# Mutating a nanobody against a DUF1573 domain protein

The surface this nanobody covered was a patchwork of loops and strands on a DUF1573 domain-containing protein from Chitinophagaceae. It offered prolines, aliphatic side chains and aromatic rings, along with polar and acidic groups. All structures and binding effects here were computed, not measured.

Target sequence: MRTYLLSFALIAISAAACQNSGDKSASANAGQSPVDPHIQSAQNVDSSTFTKIEWLDNDRDFGKVNEGQKVEVTFRFKNTGDNPLIIYSVSPGCGCTAAEPPKEPILPGKEGLIKGSFDSNGRPGTNNKSIFVKANTLGGMDHTLRFKVEVQGTKQ

Starting nanobody: QVQLQESGGGLVQPGGSLRLSCAASGFTFSDYFMYWVRQAPEKGLEWVSVILPDGSTAYYADSVKGRFTVSRDNAKNTLYLQMNSLKPEDAAQYYCAKDLDQSGSSSKAVRGQGTQVTVSS

Predicted complex (target, then binder):
């Protein structure tokens, strides 16, 4: 006697025993995060115009000057990325310093210069100053340049 | 609201030409650097060109220099890209992009929806 008739009955029982309640709970992992691609595409946020900057100098000592002299302060940099580098703003930390950004972009692989002028009038002693730079750079748009000038006072 | 709308894409043969346009609104167009960037399938965005706010000077990626010309009409708030001597490697979605807002604390660039350029024989 072969067991073929019992096999058909077992097939019917196995179909009834396969409740897919666990499979429905496993398919609940369809809660894949919808946040990343939809939010990014909706806002059109773009860093593709950003580049990289290498400061060749960013902390300089301009030595001793007599009070009343104007000191040219300069900082060199290189565009080490693949996009044009734009210096949006150059903001001195005090009114004693004037600085302006380059007007034109610095192309990939090229060097540029931040130029400023420090007015030593009324500032005898050690002067530690900052210049704040904003640019289209990956990893942070804000950069701080620092310089020191020792101002010898006049005896009035 | 800042809006940028690219147009002028299409299918061309190698060596052909296309002129792309980008209509801008919602900002003072003449205050900003404007860019063309492109994206080929399964590749990152690639810078193509940038033009100064007054249109006086333009810069190009080496891959397009001498073949592409960017220009702007500040009276019409429109950016253009003339593409000549097109190659298969120029096939991409082309976007115009507005430079960052220099006066705000936001570091957001804005680009349009893009226009498709297809180069095939």
């Amino acid at each position: 006697m072969r067991t073929y008739l019992l096999s058909f009955a077992l097939i019917a029982i196995s179909a009834a025993a396969c409740q897919n309640s666990g499979d429905k709970s496993a398919s609940a992992n369809a809660g894949q995060s919808p946040v990343d691609p939809h939010i990014q595409s909706a806002q059109n946020v773009d860093s593709s115009t950003f580049t990289k900057i290498e400061w060749l100098d960013n902390d300089r000592d301009f030595g001793k000057v007599n009070e009343g002299q104007k000191v040219e302060v300069t900082f060199r940099f290189k565009n080490t990325g693949d996009n044009p580098l734009i210096i949006y703003s150059v903001s001195p930390g005090c009114g004693c310093t004037a600085a302006e950004p380059p007007k034109e972009p610095i192309l990939p692989g090229k060097e540029g210069l931040i130029k400023g002028s420090f007015d030593s009038n009324g500032r005898p002693g050690t002067n530690n100053k900052s210049i704040f730079v904003k640019a289209n750079t990956l990893g942070g748009m804000d950069h701080t340049l620092r310089f020191k000038v020792e101002v010898q006072g006049t005896k009035q | 609201q800042v809006q940028l709308q690219e147009s002028g894409g299409g299918l061309v043969q190698p060596g052909g030409s296309l002129r792309l346009s980008c209509a801008a609104s919602g900002f003072t167009f003449s205050d900003y650097f404007m860019y063309w960037v492109r994206q080929a399938p399964e590749k990152g965005l690639e810078w193509v060109s940038v033009i100064l706010p007054d249109g006086s000077t333009a810069y190009y990626a080496d891959s397009v220099k001498g073949r592409f010309t960017v220009s702007r009409d500040n009276a019409k708030n429109t950016l253009y890209l003339q593409m000549n001597s097109l190659k298969p490697e120029d096939a991409a979605q082309y976007y115009c992009a507005k430079d960052l807002d220099q006066s705000g604390s936001s570091s957001k660039a804005v680009r349009g929806q893009g226009t498709q350029v297809t180069v095939s024989s």

Numbering runs sequentially along each chain, without an antibody scheme. At the start, binder F33 and Y35 (CDR1), W47 (framework), and V50, L52 and Y59 (CDR2) covered the region around target P84, I86 and P105. In CDR3, binder D99, L100 and Q102 gathered around target Y88. Each step mutated the incumbent, meaning the best design so far.

## 1. S106->N

In the S106->N variant, predicted recognition of the target was poorer than in the starting design. This CDR3 serine had no stable target contact, and with the larger asparagine the binder could not be placed reliably. The contacts did not explain the loss, and the mutation was dropped.

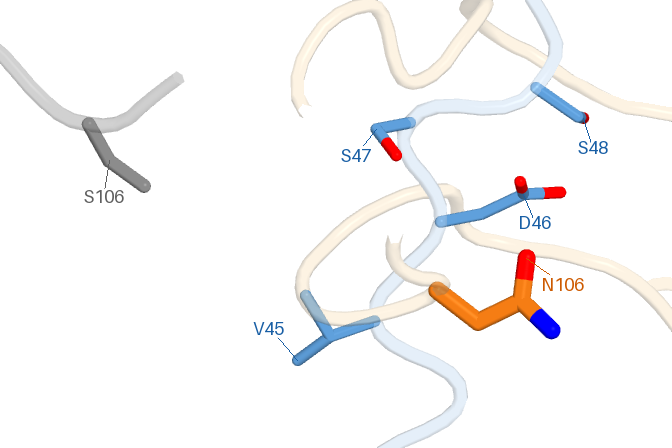
S106->N overlaid on the earlier pose near target V45, D46, S47 and S48, with the old side chain gray, the new one orange and target residues blue. In every panel, a dashed line is a polar contact in that particular model; the description keeps to bonds found in a majority of the models.

## 2. L100->F

The L100->F variant was predicted to bind far less strongly. The CDR3 leucine had nestled against target F50, Y88 and M141, whereas phenylalanine left the binding mode uncertain. Both are hydrophobic, so the rigid ring was probably the wrong size or shape for that patch. Leucine stayed.

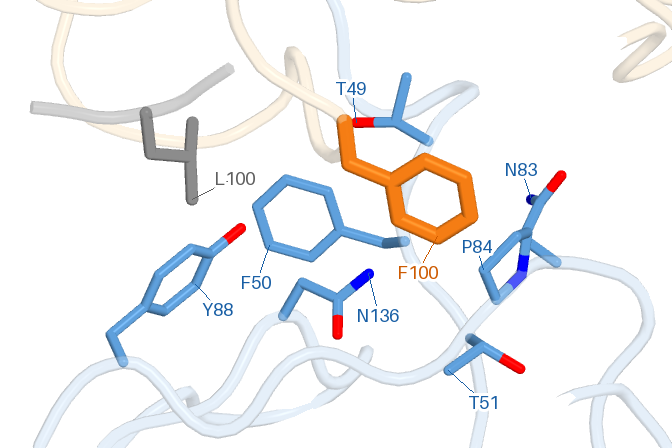
L100->F overlaid on the earlier pose, with target residues including F50, Y88 and N136.

## 3. V50->M/A109->Y

Carrying V50->M/A109->Y, the binder formed a weaker modelled interaction than the incumbent. V50 in CDR2 had rested on target P84, while A109 in CDR3 only grazed target V45, D46 and T49. No dependable complex emerged, and the pair was discarded. Added bulk at either site may have been responsible.

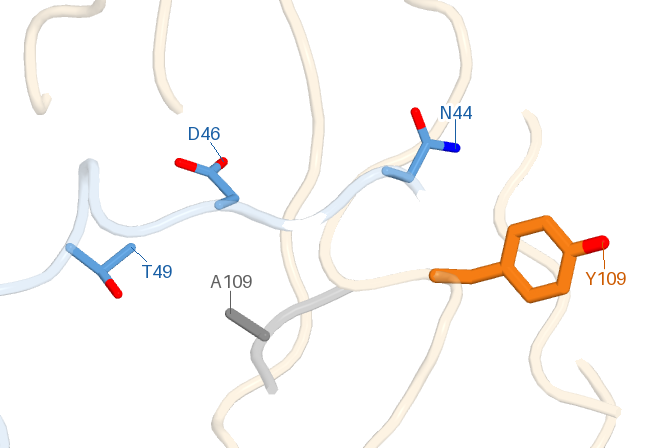
A109->Y overlaid on the earlier pose beside target N44, D46 and T49.

## 4. Y35->F/Y59->N

The computed interface for Y35->F/Y59->N was far worse than the incumbent's. Binder Y35 had lain against target T49 and I86, while binder Y59 hydrogen-bonded to target E104 and covered target P105 and L107. Removing one hydroxyl and one ring left no convincing placement. Either loss could have mattered, and both tyrosines stayed.

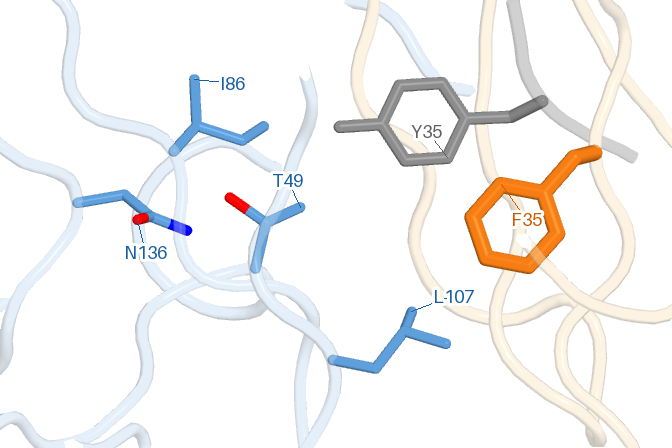
Y35->F with target T49, I86, L107 and N136.

## 5. F33->P

In the F33->P variant, predicted recognition was far poorer. The CDR1 phenylalanine had contacted target I86 and P105, a natural hydrophobic match, and the mutant had no clear binding mode. Proline removes the aromatic surface and restricts the backbone, either of which could have hurt. It was rejected.

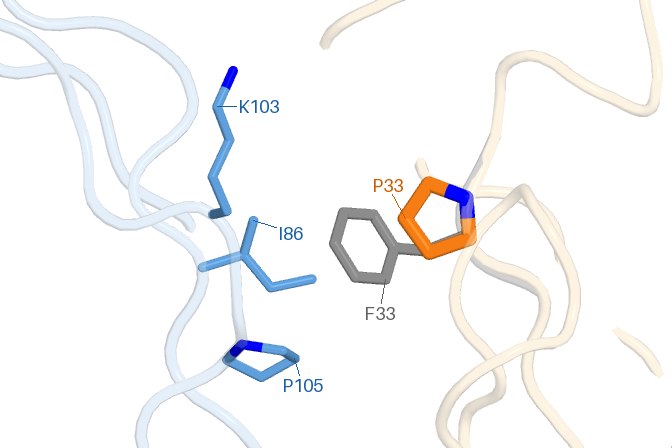
F33->P overlaid on the earlier pose near target I86, K103 and P105.

## 6. F33->W

The F33->W variant was expected to bind less strongly and was set aside. Tryptophan still offered an aromatic face for target I86 and P105, but its contacts could not be established. The milder penalty compared with proline suggested that aromatic character was useful here.

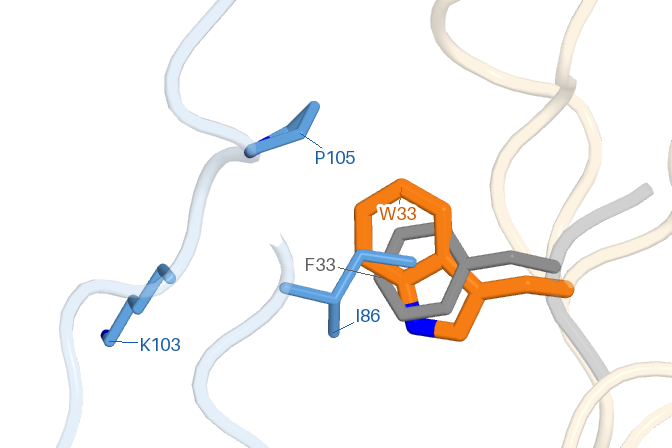
F33->W with target I86, K103 and P105.

## 7. L52->R/Y59->F

With L52->R/Y59->F, the modelled interaction was weaker than the incumbent's. Both CDR2 residues had touched target P105, and the variant's position was uncertain. Arginine brought charge to a nonpolar contact, while phenylalanine lacked the hydroxyl for bonding to target E104. Either was a plausible cause, and neither was kept.

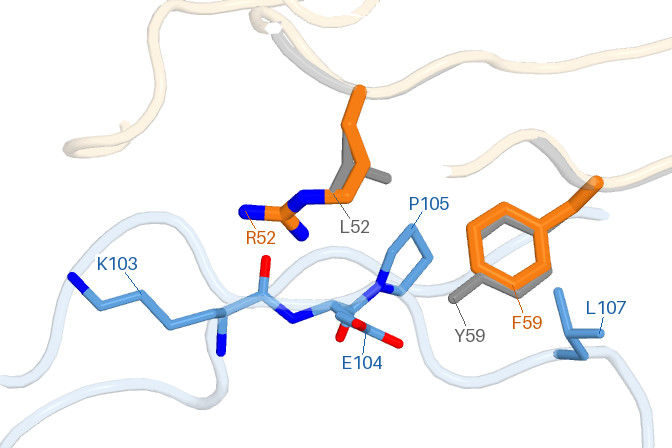
L52->R/Y59->F overlaid on the earlier pose near target K103, E104, P105 and L107.

## 8. Q102->P/A109->S

The predicted interface for Q102->P/A109->S was far better, and this variant became the incumbent. The binder shifted, with P102 lying against target Y88 as glutamine had. Where alanine had only brushed the surface, binder S109 hydrogen-bonded to target D46 and pressed against target T49.

A small hydroxyl suits a carboxylate neighbour, and proline may have stiffened CDR3 in a useful shape. The mutations arrived together, so their contributions could not be separated.

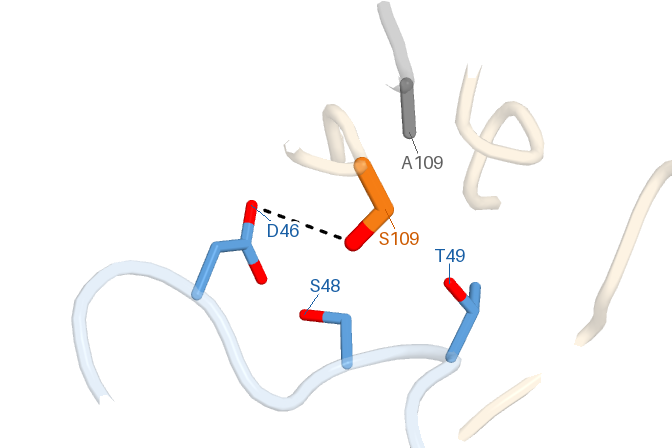
A109->S with target D46, S48 and T49.

## 9. P102->Y

In the P102->Y variant, computed recognition was far poorer than in the new incumbent. Proline had sat against target Y88, but the binder moved and tyrosine found no lasting contact. The loop apparently could not trade its compact residue for a large aromatic one, so proline remained.

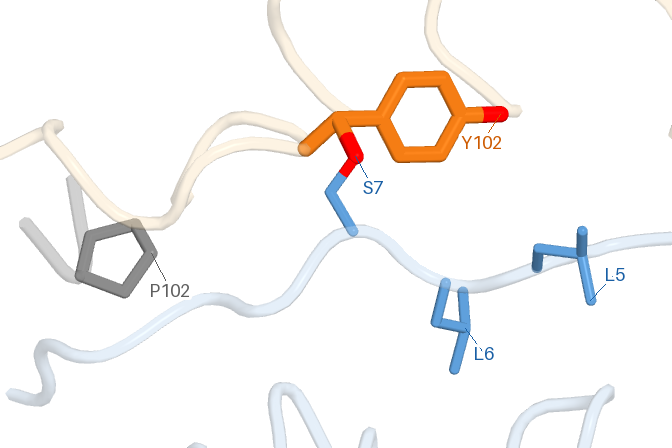
P102->Y near target L5, L6 and S7, with the old binder overlaid on the new pose.

## 10. F33->P/S109->A

The F33->P/S109->A variant was predicted to bind far less strongly and was discarded. It gave up the ring on target I86 and the hydroxyl beside target D46, leaving no trustworthy complex. Since F33->P alone had been very damaging, this said little about the serine's own worth.

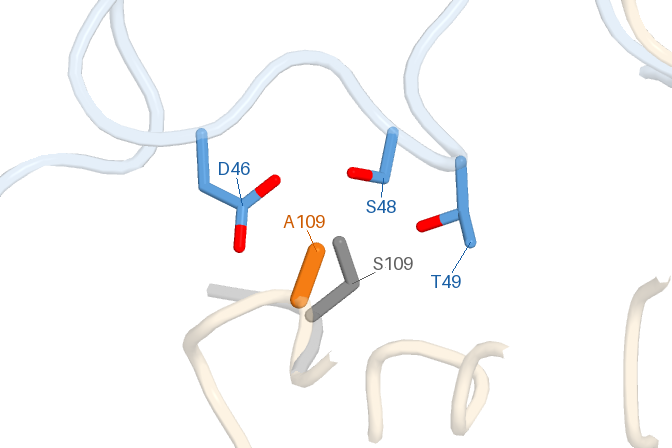
S109->A overlaid on the earlier pose beside target D46, S48 and T49.

## 11. F33->W/S107->V

Carrying F33->W/S107->V, the binder formed a predicted interaction that roughly matched the incumbent's. Tryptophan kept the contact with target I86 and added target P105. In CDR3, serine had skimmed target F50 and M141, whereas the more hydrophobic valine settled against that phenylalanine.

The extra packing brought no clear gain, so the incumbent stood. Tryptophan had hurt in step 6, and either valine or the changed CDR3 background may have compensated.

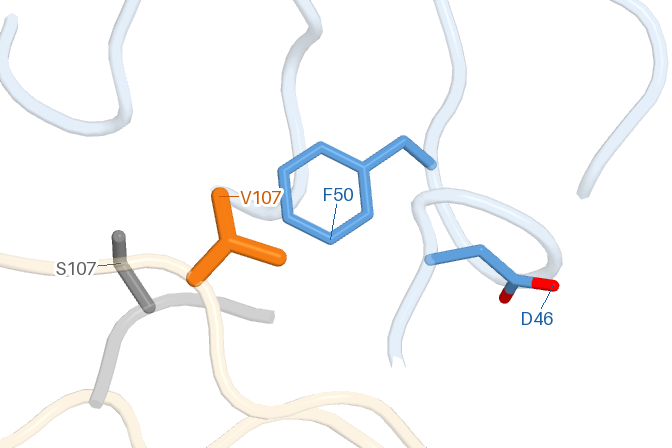
S107->V near target D46 and F50, with the old binder overlaid on the new pose.

## 12. P53->Y/D99->H

The modelled interface for P53->Y/D99->H was worse, and the pair was dropped. Neither residue at CDR2 position 53 held a target contact. Histidine preserved the aspartate's hydrogen bond to target Y88 and added one to target T49, but leaned on target F50 instead of Y88.

As the binder shifted, its S107 gained hydrogen bonds to target S47 and T137 and packing against target F50. However, binder Y35, W47 and L100 lost contact with target P84, P108 and F50, respectively. The new bonds may not have repaid that lost packing.

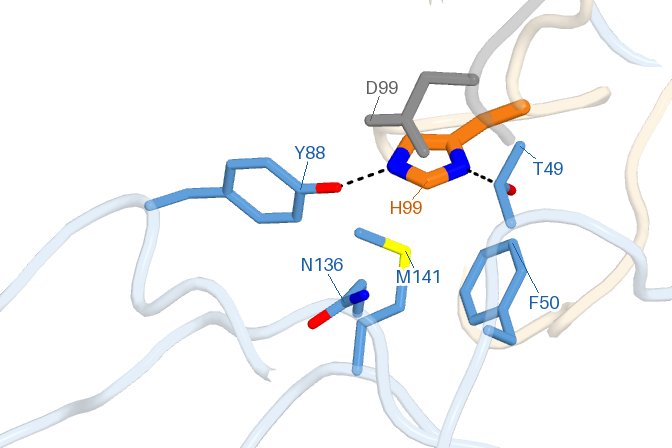
D99->H near target T49, F50, Y88, N136 and M141, with the old binder overlaid on the new pose.

## 13. Y35->F/P102->I

In the Y35->F/P102->I variant, predicted recognition was far poorer. The tyrosine had contacted target T49 and P84, and the proline target Y88, but the mutant could not be positioned with confidence. Y35->F had now featured in two large losses, casting suspicion on the missing hydroxyl without isolating it. Neither mutation was retained.

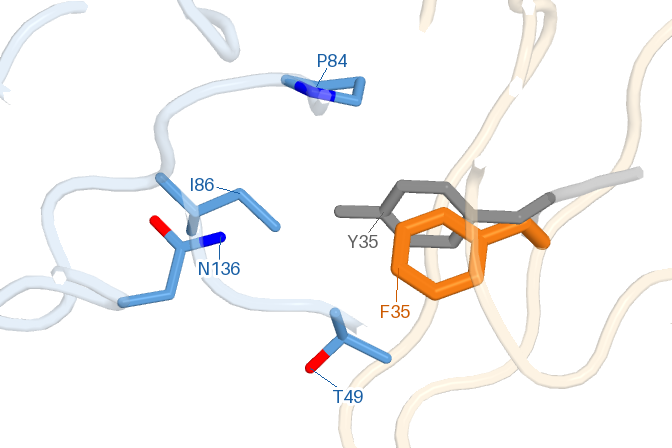
Y35->F with target T49, P84, I86 and N136.

## 14. Y35->T

The Y35->T variant was expected to bind far less strongly and was rejected. Threonine lost the contacts with target T49 and P84, probably because it was too short. The binder also moved, and its P102 came away from target Y88, suggesting that this CDR1 tyrosine helped set the overall orientation.

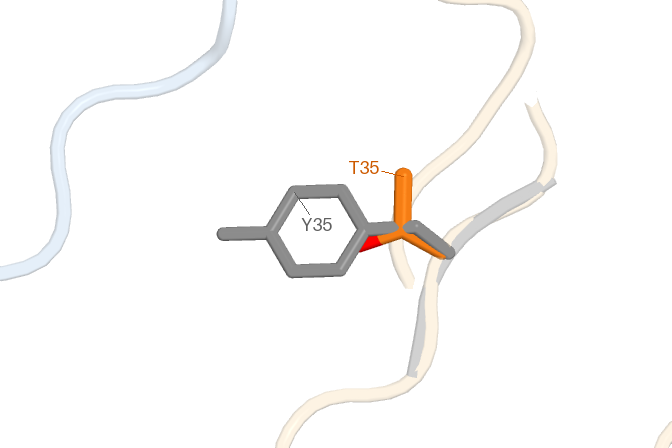
Y35->T with the old binder overlaid on the new pose and no target residue close enough to draw.

## 15. V50->I/S106->N

With V50->I/S106->N, the computed interaction was stronger, making this the incumbent. The pose adjusted, and isoleucine rested on target P84 as valine had, perhaps fitting more snugly with its extra carbon. Binder position 106 still had no stable contact. S106->N alone had hurt in step 1, which pointed toward isoleucine, but the different background left the credit unsettled.

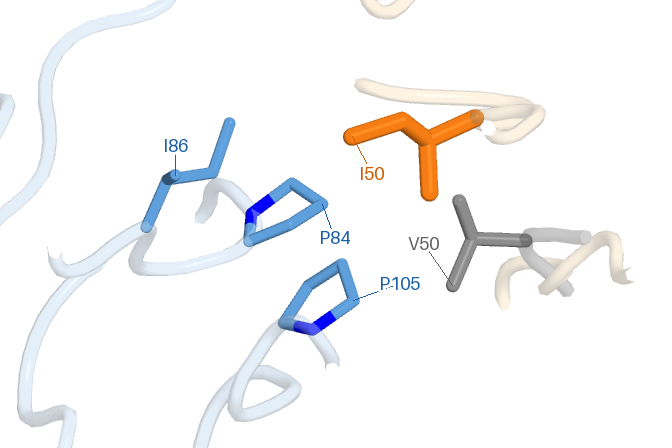
V50->I with target P84, I86 and P105.

## 16. D99->L/P102->L

The predicted interface for D99->L/P102->L was worse, so the incumbent stayed. Binder L99 contacted target F50, Y88 and N136 but lacked the aspartate's hydrogen bond, and binder L102 only grazed target Y88. In the shifted complex, binder L100 lost target F50 and N136. The added hydrophobic bulk may have displaced useful contacts while loosening the hold on the tyrosine.

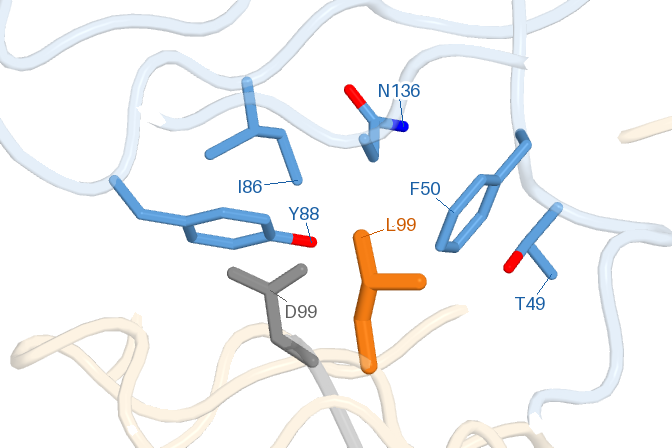
D99->L with target T49, F50, I86, Y88 and N136.

## 17. G104->S

In the G104->S variant, predicted recognition improved, and it became the incumbent. The binder shifted, but this CDR3 position only brushed target M141 before and after, so direct contacts did not explain the gain. Serine allows fewer backbone conformations than glycine and may have steadied the loop.

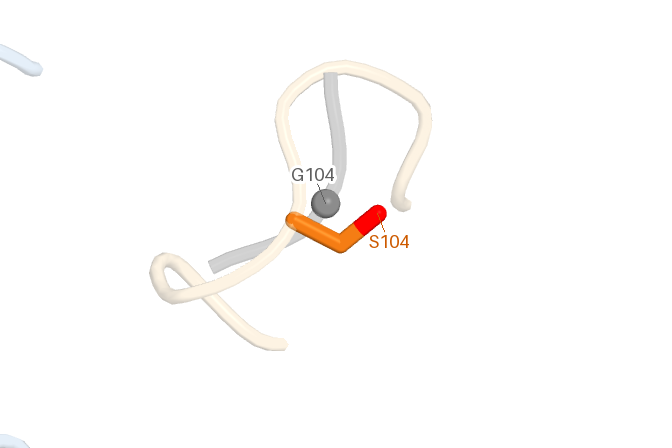
G104->S with the old binder overlaid on the new pose and no target residue near enough to draw.

## 18. D31->R/K108->V

The D31->R/K108->V variant was predicted to bind far less strongly and was not kept. D31 in CDR1 had scarcely reached target Y4, while K108 in CDR3 lay along target V45 and D46. No reliable placement remained. Losing a long, positive side chain beside an aspartate was a plausible cause, though the CDR1 charge reversal could also have contributed.

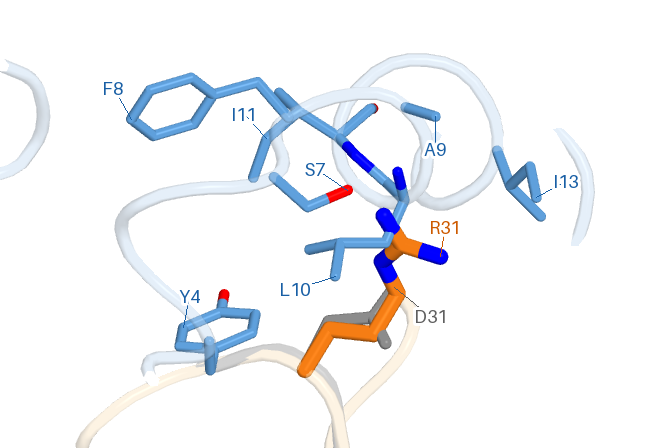
D31->R overlaid on the earlier pose, with target residues including Y4, S7, F8 and I11.

## What the predictions favor

The best design came from step 17. It carried V50->I/Q102->P/G104->S/S106->N/A109->S and was predicted to bind far better than the start, with a confidently modelled interface.

Final nanobody: QVQLQESGGGLVQPGGSLRLSCAASGFTFSDYFMYWVRQAPEKGLEWVSIILPDGSTAYYADSVKGRFTVSRDNAKNTLYLQMNSLKPEDAAQYYCAKDLDPSSSNSKSVRGQGTQVTVSS

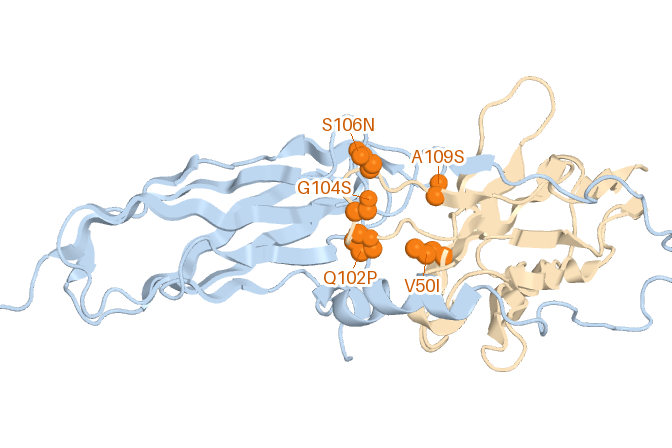
The final complex, with the target pale blue, the binder pale orange and side chains that differ from the start as orange spheres.

Around target P84, I86 and P105, the predictions favor aromatic and aliphatic packing: an aromatic ring at binder 33, tyrosine at 35 and a branched hydrophobe such as isoleucine at 50. Binder W47, never mutated, extended this surface, and binder Y59 added a hydrogen bond to target E104. Around target Y88, they favor a hydrogen-bonding aspartate at binder 99, leucine at 100 and compact proline at 102, with serine over glycine at 104.

Along target N44 to T49, they favor polar partners. In the final model, binder S109 hydrogen-bonded to target D46, S48 and T49, and binder K108 lay against target V45 and D46. Framework R111 of the binder formed a salt bridge with target D46 and a backbone hydrogen bond with target N44.

The clearest things to avoid in the binder, according to the predictions, are proline at 33, threonine at 35, phenylalanine at 100 and tyrosine at 102. Extra bulk or extra contacts were no guarantee of a predicted gain, particularly when existing packing was lost in exchange.